# Shaping a nanobody against a nucleotidyl transferase domain

The starting design is a 121-residue nanobody that lies across a mostly helical face of its target, a polymerase nucleotidyl transferase domain-containing protein from the Parcubacteria group.

Target sequence: MSQLSKQDKNALDEFKKKLADSSKYDLPNLILFGSKARGNARKNSDLDLLIIFKKLTPQKRWLVSDLATEIFLEREIDISPHVYSKKEYEDFLKLQTPFTLSIKKEGITV

Starting nanobody: QVQLVESGGGLVQAGDSLRLSCAASGLTLSGNVMGWFRQAPGREREFVASIGRYAGYAYGTDSVKGRFAISRDNAKNTMYLQMNSLKPEDTAVYYCAAAQVTSSGSKYAYWGQGTQVTVSS

Backbone model:
Amino acid sequence: MSQLSKQDKNALDEFKKKLADSSKYDLPNLILFGSKARGNARKNSDLDLLIIFKKLTPQKRWLVSDLATEIFLEREIDISPHVYSKKEYEDFLKLQTPFTLSIKKEGITV
Amino acid sequence: QVQLVESGGGLVQAGDSLRLSCAASGLTLSGNVMGWFRQAPGREREFVASIGRYAGYAYGTDSVKGRFAISRDNAKNTMYLQMNSLKPEDTAVYYCAAAQVTSSGSKYAYWGQGTQVTVSS
């Protein structure tokens, strides 16, 4: 089960809203992973997010990085983004590494 | 040592304009996410506007959209908040802030001391 505080949920909601406002026609899929998804997070653990765009551009990487940093400034919640295109992510899942298997087992669409 | 110094606040009437400045030393503004925040008496500090490290990304909270504009002058290492059509509800201490991201991904926040903006009806 995920281990999200109210502050974590508020930060994610704002991040999603700002991302949607800036990415009108290519809204990404967001998957929470890491200790907050597993339920064994320490206090002040990052929010680890996979962010999957249908089509990825440098501008989208920059947007995500700036929004995560703005949320940190506003709310002191540290979102750690991991950005992929849909094709990159699907190809990545085919490798069946310990990491990709953990995403399938513990990842939470948010 | 990072220092952020706000200026340009003051007492104005509703409908007036002001431009706030945030001068930075010890930190290059173009390499960092910058923001304006405000705090009215008895209220929590709230986000006003931010400008990203990379071109084309500036955000403003809904209550100031269309009235306030954030900008940056990299040559002067200074950020601005242009405030138009001021309302009494905009009365607050305004703070500039910066978020630095290290190569390891660690984030650090820096805050100025604030400048008072008072809008009378």
């Amino acid at each position: 089960m995920s281990q999200l505080s109210k502050q974590d949920k508020n930060a994610l909601d704002e991040f999603k809203k700002k991302l949607a406002d800036s990415s009108k026609y290519d809204l990404p899929n967001l998957i929470l992973f890491g200790s907050k998804a597993r339920g064994n997070a320490r206090k002040n653990s990052d929010l680890d997010l996979l962010i999957i765009f249908k089509k990825l551009t440098p501008q989208k990487r920059w947007l995500v990085s700036d929004l995560a940093t703005e949320i940190f400034l506003e709310r002191e919640i540290d979102i750690s983004p991991h950005v992929y295109s849909k094709k990159e992510y699907e190809d990545f899942l085919k490798l069946q590494t310990p990491f990709t298997l953990s995403i399938k087992k513990e990842g939470i669409t948010v | 040592q990072v220092q952020l110094v706000e200026s340009g606040g003051g007492l104005v009437q509703a409908g007036d304009s002001l431009r706030l400045s945030c001068a930075a030393s010890g930190l290059t503004l173009s390499g960092n996410v910058m923001g304006w925040f405000r705090q009215a008496p008895g209220r929590e500090r709230e986000f006003v506007a931010s400008i990203g490290r990379y071109a084309g990304y500036a955000y403003g909270t809904d209550s100031v959209k269309g009235r306030f504009a954030i900008s940056r002058d990299n040559a002067k290492n200074t950020m601005y908040l242009q405030m138009n059509s001021l309302k009494p509800e905009d009365t607050a201490v305004y703070y500039c802030a910066a978020a630095q991201v290290t190569s390891s991904g660690s984030k650090y926040a820096y805050w100025g001391q604030g400048t008072q903006v008072t809008v009378s009806s």

Residues are numbered sequentially along each chain, not by an antibody scheme. All structures are computed, and each outcome comes from comparing predicted interfaces rather than from measurement.

The nanobody's CDR2 loop meets the target around Trp62 and Asp66, while Val33 of CDR1 rests against the target's Asp66, Thr69 and Glu70. Framework residues Phe37 and Phe47 cover the target's Leu73 and Glu74, and CDR3 reaches past Phe72 to the strand carrying Asp78 and Ile79. Each variant is built on the current lead and compared with it.

## 1. What does Val33→Tyr do in CDR1?

It is predicted to weaken binding greatly. Valine sits against the target's Asp66, Thr69 and Glu70, in the middle of the interface, and with tyrosine the nanobody can no longer be placed reliably. The large ring probably has too little room against the helix.

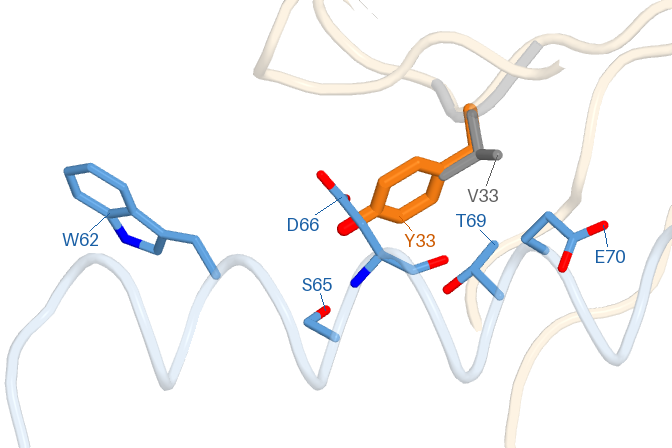
Val33→Tyr is laid onto the earlier pose near target Asp66, Thr69 and Glu70, with the old side chain gray, the new one orange and the target's residues blue. Here and below, any dashes link polar atoms that lie close in one sampled model; the description keeps to bonds found in a majority of the models.

## 2. How does Lys107→Thr fare in CDR3?

This variant ranks far worse. Lysine lies along the target's Thr69 and Phe72, forms a salt bridge with Asp78 and hydrogen-bonds to the backbone of Ile79. The threonine variant yields no dependable complex, plausibly because such a short side chain cannot span the distance to the strand.

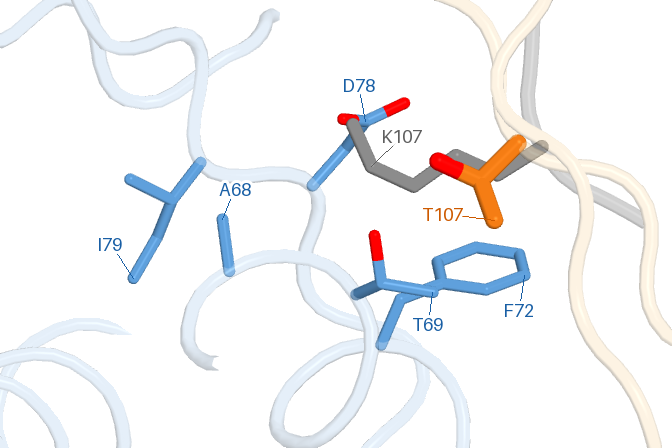
Lys107→Thr is shown with target Thr69, Phe72, Asp78 and Ile79.

## 3. What follows from Tyr59→Lys + Lys107→Val?

The pair is predicted to diminish binding. In CDR2, Tyr59 gives up a hydrogen bond to the target's Ser22 and contact with Leu67; the lysine pairs with Glu14 but also lies against the like-charged Lys18. Val107 keeps only the target's Phe72, and the nanobody's Tyr57 leaves Leu63. One new salt bridge apparently does not cover these losses, though the blame cannot be divided between the changes.

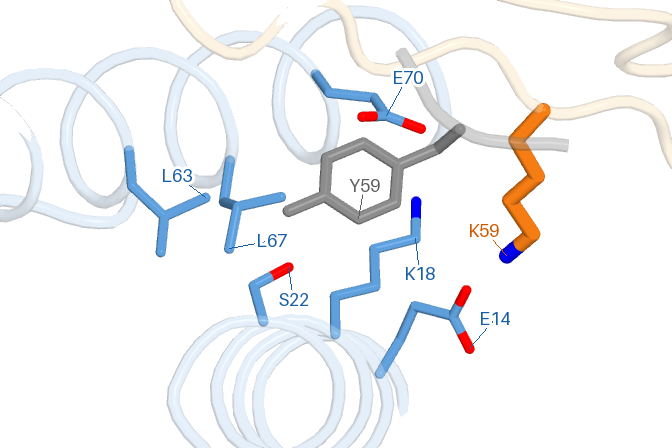
Tyr59→Lys is shown with target Glu14, Lys18, Ser22 and Leu67.

## 4. What happens with Ala99→Met?

Binding is predicted to weaken sharply. This CDR3 alanine touches the target's Leu73, and with methionine no trustworthy arrangement emerges. A greasy side chain would suit a leucine neighbour chemically, so the likely difficulty is space.

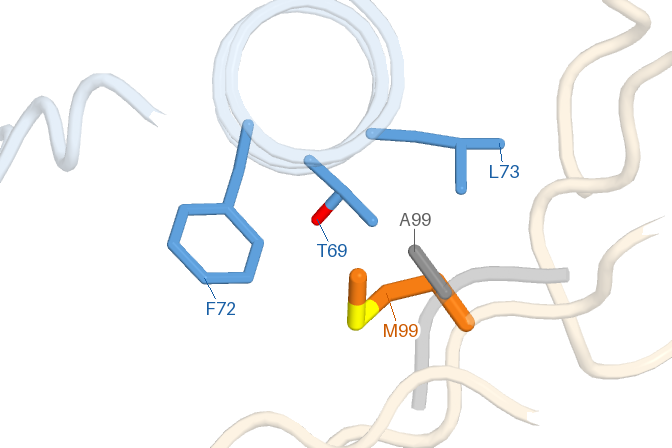
Ala99→Met is shown with target Thr69, Phe72 and Leu73.

## 5. Where does Tyr54→Phe + Lys107→Arg leave the design?

It ranks worse. Arg107 keeps the lysine's contacts, adding the target's Ala68 and a hydrogen bond to Thr69. In CDR2, Phe54 stays against the target's Trp62 but loses the tyrosine's contact with Asp66, including a backbone hydrogen bond. That loss may outweigh the gains, but neither change is tested alone.

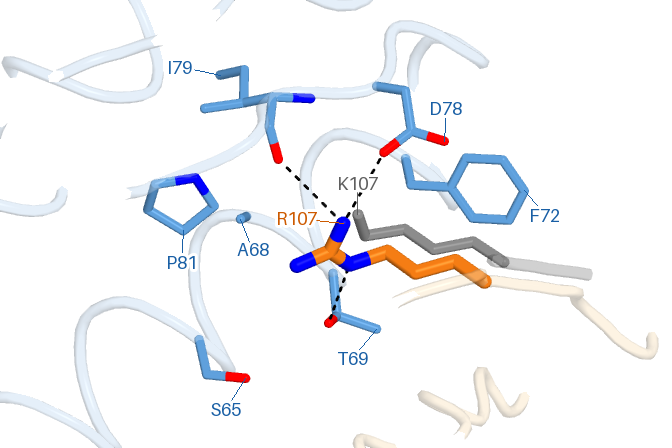
Lys107→Arg is shown with target Ala68, Thr69, Phe72, Asp78 and Ile79.

## 6. What comes of Ala99→Tyr + Val101→Lys?

The variant is predicted to bind far more weakly. These CDR3 positions originally touch the target's Leu73 and Thr69, respectively, and the altered nanobody has no reliable placement. Tyrosine fits the suspicion of crowding at position 99, although the new lysine could also contribute.

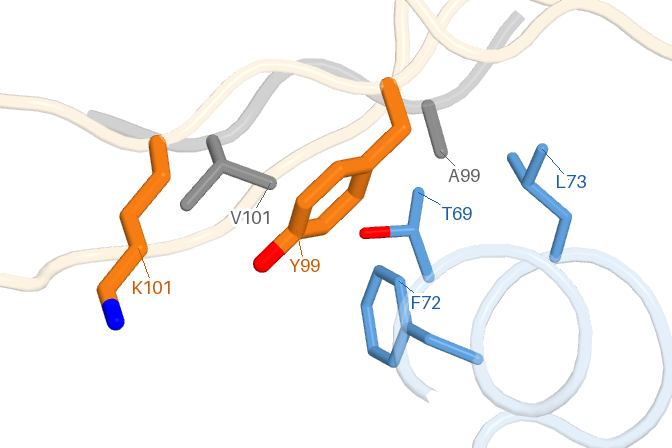
Ala99→Tyr + Val101→Lys is shown with target Thr69, Phe72 and Leu73.

## 7. How does CDR2 take Tyr54→Lys + Tyr59→Ile?

The result ranks far worse. Two rings go at once, one from the target's Trp62 and Asp66, the other from Ser22 and Leu67, and the predicted complex becomes uncertain. Their broad surfaces may help seat the loop, but their separate roles remain unresolved.

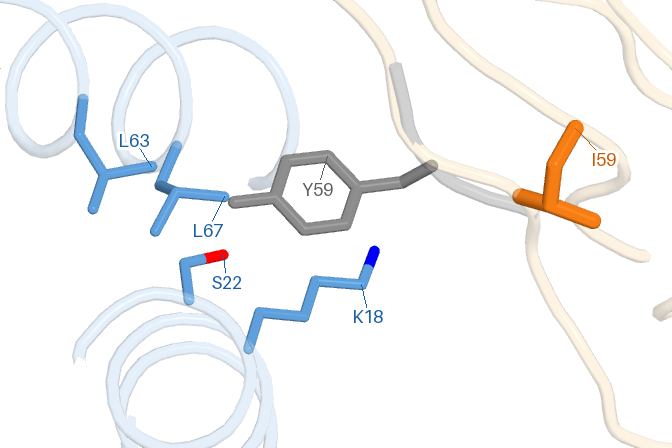
Tyr59→Ile is laid onto the earlier pose near target Lys18, Ser22 and Leu67.

## 8. What about Lys107→Tyr + Tyr108→Thr?

Together they are predicted to boost binding, and this variant becomes the current lead. Tyr107 gives up the salt bridge but lies against the target's Ala68, Thr69, Phe72 and Asp78, and still hydrogen-bonds to the Ile79 backbone. Position 108 only grazes Phe72 before and after. Elsewhere, the nanobody's Tyr57 gains contact with Glu70, and its Val101 leaves Thr69.

A broad ring with a polar tip seems well suited to the stretch between helix and strand, though Thr108 may share the credit.

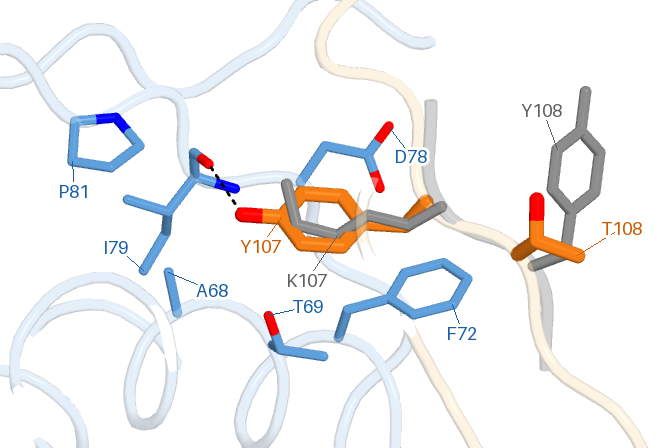
Lys107→Tyr + Tyr108→Thr is shown with target Ala68, Thr69, Phe72, Asp78 and Ile79.

## 9. What is the effect of Tyr59→Glu + Ala109→Met?

A large loss of binding is predicted. In the current lead, Tyr59 touches the target's Lys18, and Ala109 in CDR3 touches Phe72; the variant cannot be positioned with confidence. Glutamate might pair with Lys18, but the target's acidic Glu14 and Glu70 are also nearby, and methionine may crowd Phe72. Either change could be responsible.

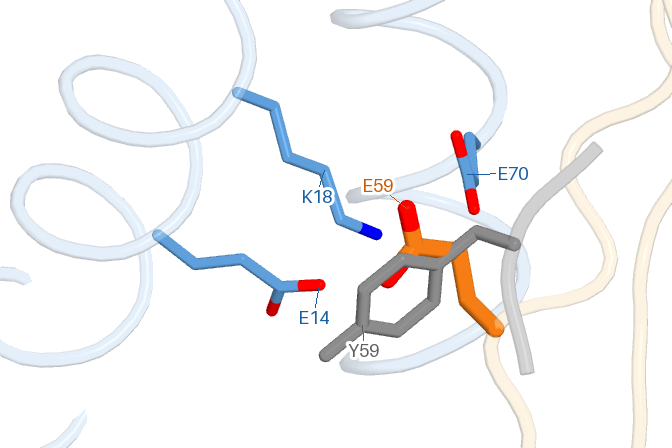
Tyr59→Glu is shown with target Glu14, Lys18 and Glu70.

## 10. What does Gly52→Arg + Tyr54→His bring to CDR2?

The pair is predicted to strengthen binding and is carried forward. Glycine only skims the target's Asp66, whereas arginine lies across Asp66, Leu67 and Glu70 and forms a salt bridge with Glu70, though it approaches the positive Lys18. His54 retains contact with the target's Trp62 and the backbone hydrogen bond to Asp66.

The nanobody's Tyr57 loses Leu67 and Glu70, and its Tyr59 loses Lys18. Filling the space beside glycine is a plausible source of the gain, but the histidine's share is unknown.

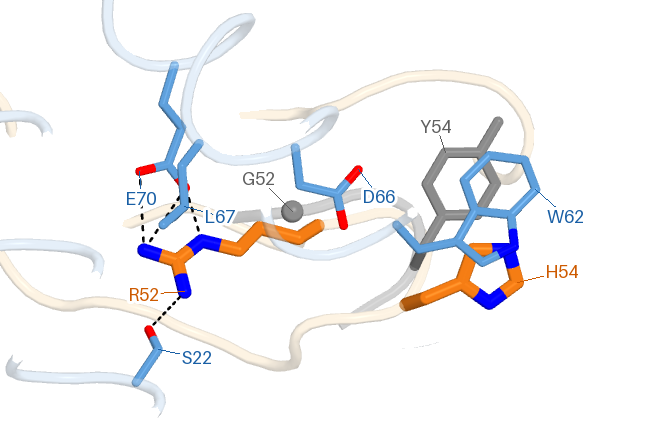
Gly52→Arg + Tyr54→His is shown with target Trp62, Asp66, Leu67 and Glu70.

## 11. And Arg52→Leu?

This variant is predicted to bind more tightly and takes over as the current lead. Leucine covers the same target residues, Asp66, Leu67 and Glu70, without the salt bridge or the like charge near Lys18. The nanobody's His54 gains closer contact and another hydrogen bond with Asp66, and Tyr57 reaches Ser22. Meanwhile, its Phe37 leaves Glu74, and Ala55 loses a backbone hydrogen bond to Asp66.

This single change suggests that filling the site matters more than bringing a charge to it.

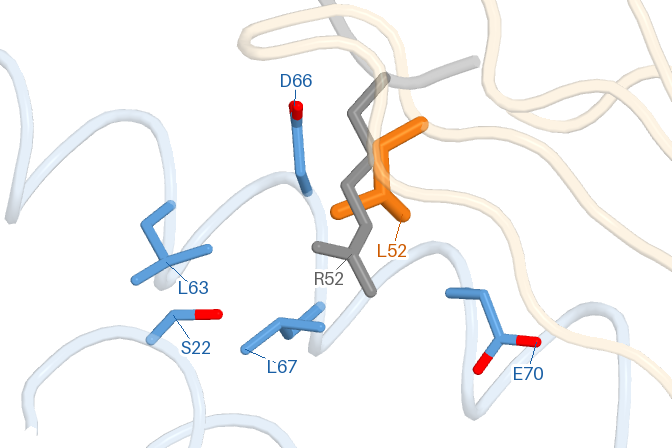
Arg52→Leu is shown with target Asp66, Leu67 and Glu70.

## 12. What do we get from Leu29→Ile + His54→Phe?

The variant ranks about the same and is not kept. Neither residue at position 29 in CDR1 makes lasting contact with the target. Phe54 spreads over the target's Gln59, Trp62 and Leu63 and keeps the backbone hydrogen bond to Asp66, but loses histidine's additional one. The nanobody's Arg53 also loses its hydrogen bond to Ser65. Wider nonpolar contact may roughly offset the polar losses.

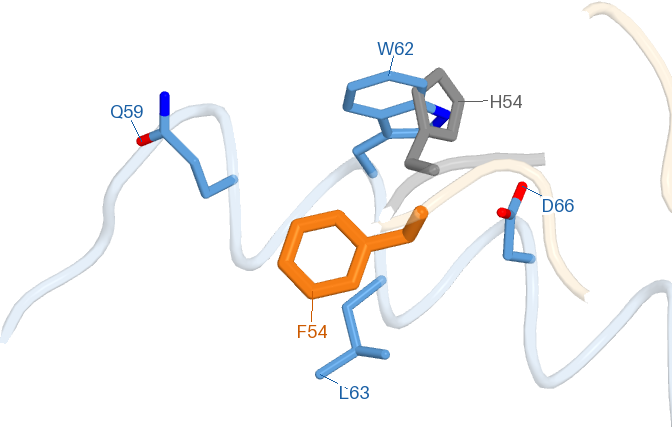
His54→Phe is shown with target Gln59, Trp62, Leu63 and Asp66.

## 13. What does Met34→Leu do?

Predicted binding is essentially unchanged, so the current lead stays. Both side chains at this CDR1 position only brush the target's Leu73. The nanobody's Trp111 picks up contact with Leu73, without evident benefit.

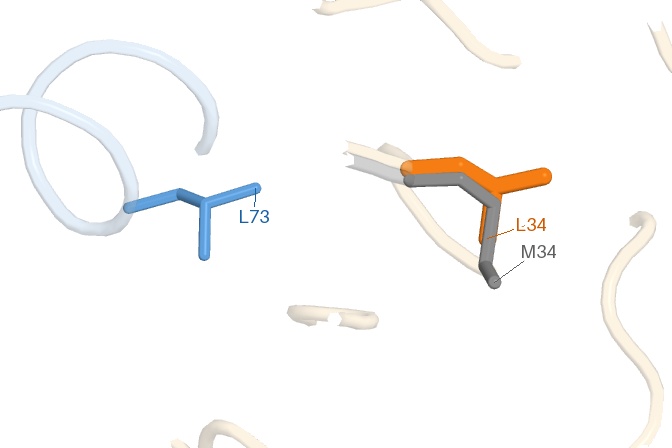
Met34→Leu is shown with target Leu73.

## 14. How does Tyr57→Ile turn out?

It is predicted to diminish binding greatly. This CDR2 tyrosine rests against the target's Ser22 and Leu63, while isoleucine finds no stable partner. The nanobody's Ser50, Leu52 and Arg53 also lose contacts with Glu70, Leu67 and Asp66, respectively, and gains at its Phe37, Ala55 and Ala97 do not compensate. The ring probably provides reach and helps seat the surrounding loop.

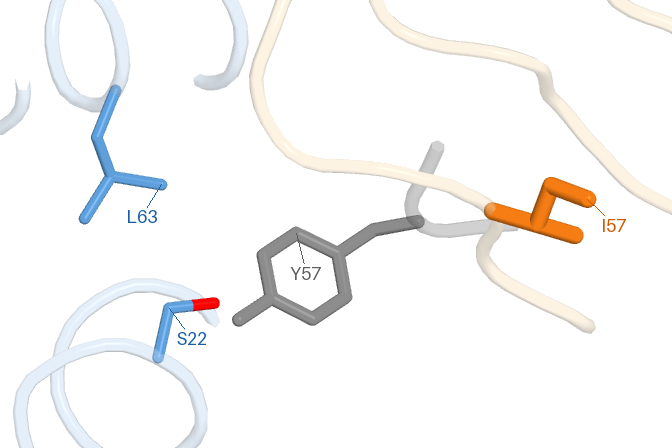
Tyr57→Ile is shown with target Ser22 and Leu63.

## 15. Where does Tyr107→Glu rank?

It ranks worse. Of the tyrosine's target partners, glutamate keeps only Phe72, losing the hydrogen bond to Ile79 and placing a negative charge near Asp78. The nanobody's Ala99 and Ala109 also lose touch with Phe72. Both reduced coverage and charge repulsion probably count against it.

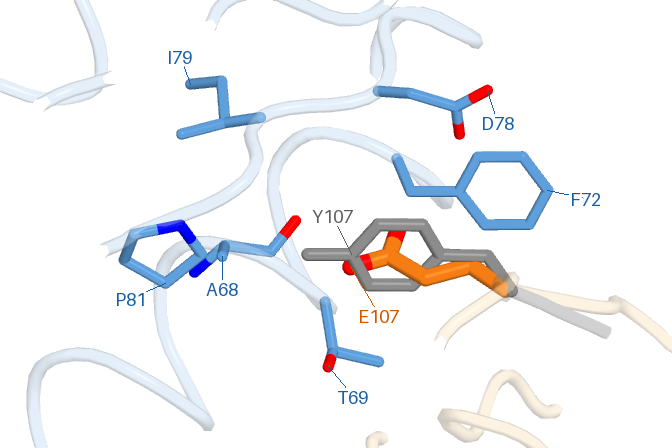
Tyr107→Glu is shown with target Ala68, Thr69, Phe72, Asp78 and Ile79.

## 16. What results from Tyr57→Arg + Ala99→Val?

The nanobody is predicted to bind much more weakly. In the current lead, Tyr57 meets the target's Ser22 and Leu63, and Ala99 meets Phe72 and Leu73; the variant gives no credible complex. Each position has already suffered from a single change, so losing the ring, enlarging the alanine or both could explain this.

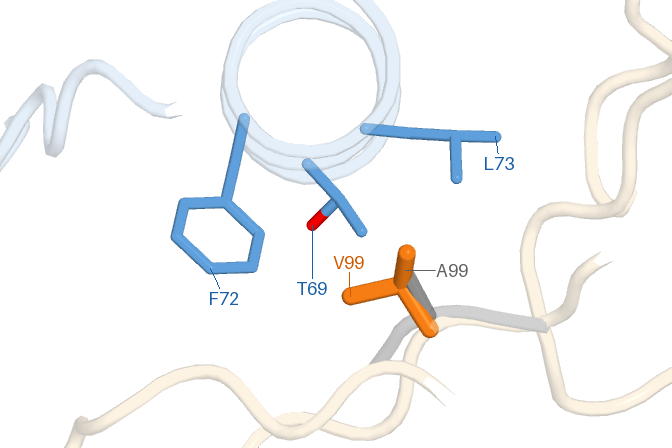
Ala99→Val is shown with target Thr69, Phe72 and Leu73.

## 17. What about Tyr107→Val?

This change is predicted to weaken binding severely. Like glutamate, valine retains only the target's Phe72, and the nanobody's Ala99 and Ala109 again lose that residue. Since valine is uncharged, lost reach and coverage appear sufficient to do harm. The contacts do not explain why its penalty exceeds glutamate's.

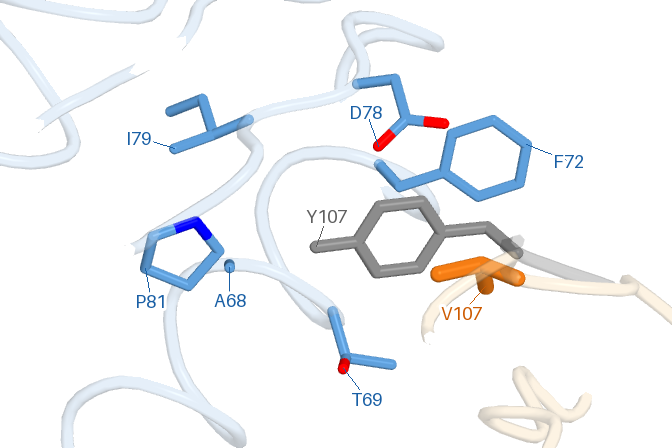
Tyr107→Val is shown with target Ala68, Thr69, Phe72, Asp78 and Ile79.

## 18. What does Leu29→Ile do alone?

It ranks about level with the current lead, which is retained. Neither side chain engages the target consistently. This suggests that His54→Phe, its partner in variant 12, is also roughly neutral in that setting.

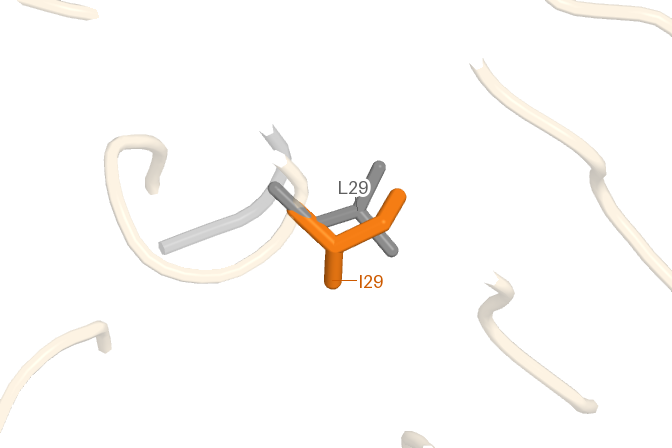
Leu29→Ile is shown with no target residue close enough to be drawn.

## What this target wants from a binder

The best design is variant 11, which carries Gly52→Leu + Tyr54→His + Lys107→Tyr + Tyr108→Thr. It ranks far better than the start, and its interface is predicted with confidence.

Final nanobody: QVQLVESGGGLVQAGDSLRLSCAASGLTLSGNVMGWFRQAPGREREFVASILRHAGYAYGTDSVKGRFAISRDNAKNTMYLQMNSLKPEDTAVYYCAAAQVTSSGSYTAYWGQGTQVTVSS

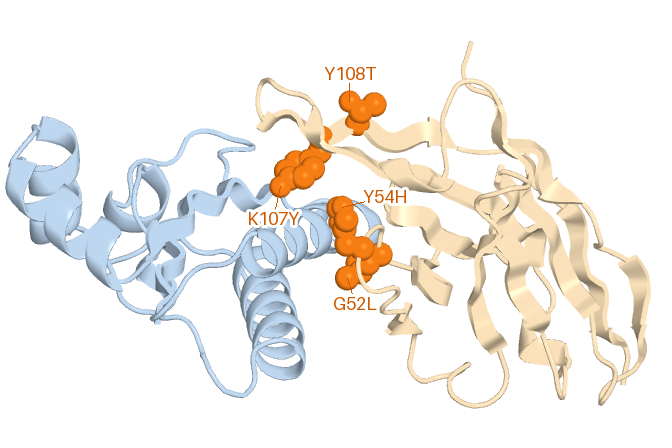
The whole final complex is shown with the target pale blue, the nanobody pale orange and the side chains that differ from the start as orange spheres.

The predictions favor a nanobody that covers the target's helix from Trp62 to Glu74 and reaches the neighbouring strand. In CDR3, they favor tyrosine at position 107, broad enough to cover the target's Ala68, Thr69 and Phe72 and long enough to hydrogen-bond to the Ile79 backbone. Short or acidic side chains there rank lower.

In CDR2, they favor leucine over arginine at position 52, against the target's Asp66, Leu67 and Glu70. Position 54 takes a ring beside the target's Trp62, with histidine and phenylalanine about equal once Leu52 is present. Tyr57 is worth keeping against Ser22 and Leu63. So, more tentatively, is Tyr59, whose replacements all come in pairs. Arg53, never varied, supplies a salt bridge to the target's Asp66.

Where the nanobody sits close to the helix, the predictions favor keeping the small Val33 and Ala99, and perhaps Ala109, while conservative swaps at positions 29 and 34 make little difference. The things to avoid are bulk at those close positions, the loss of far-reaching rings, and charges placed beside like charges such as the target's Lys18 and Asp78.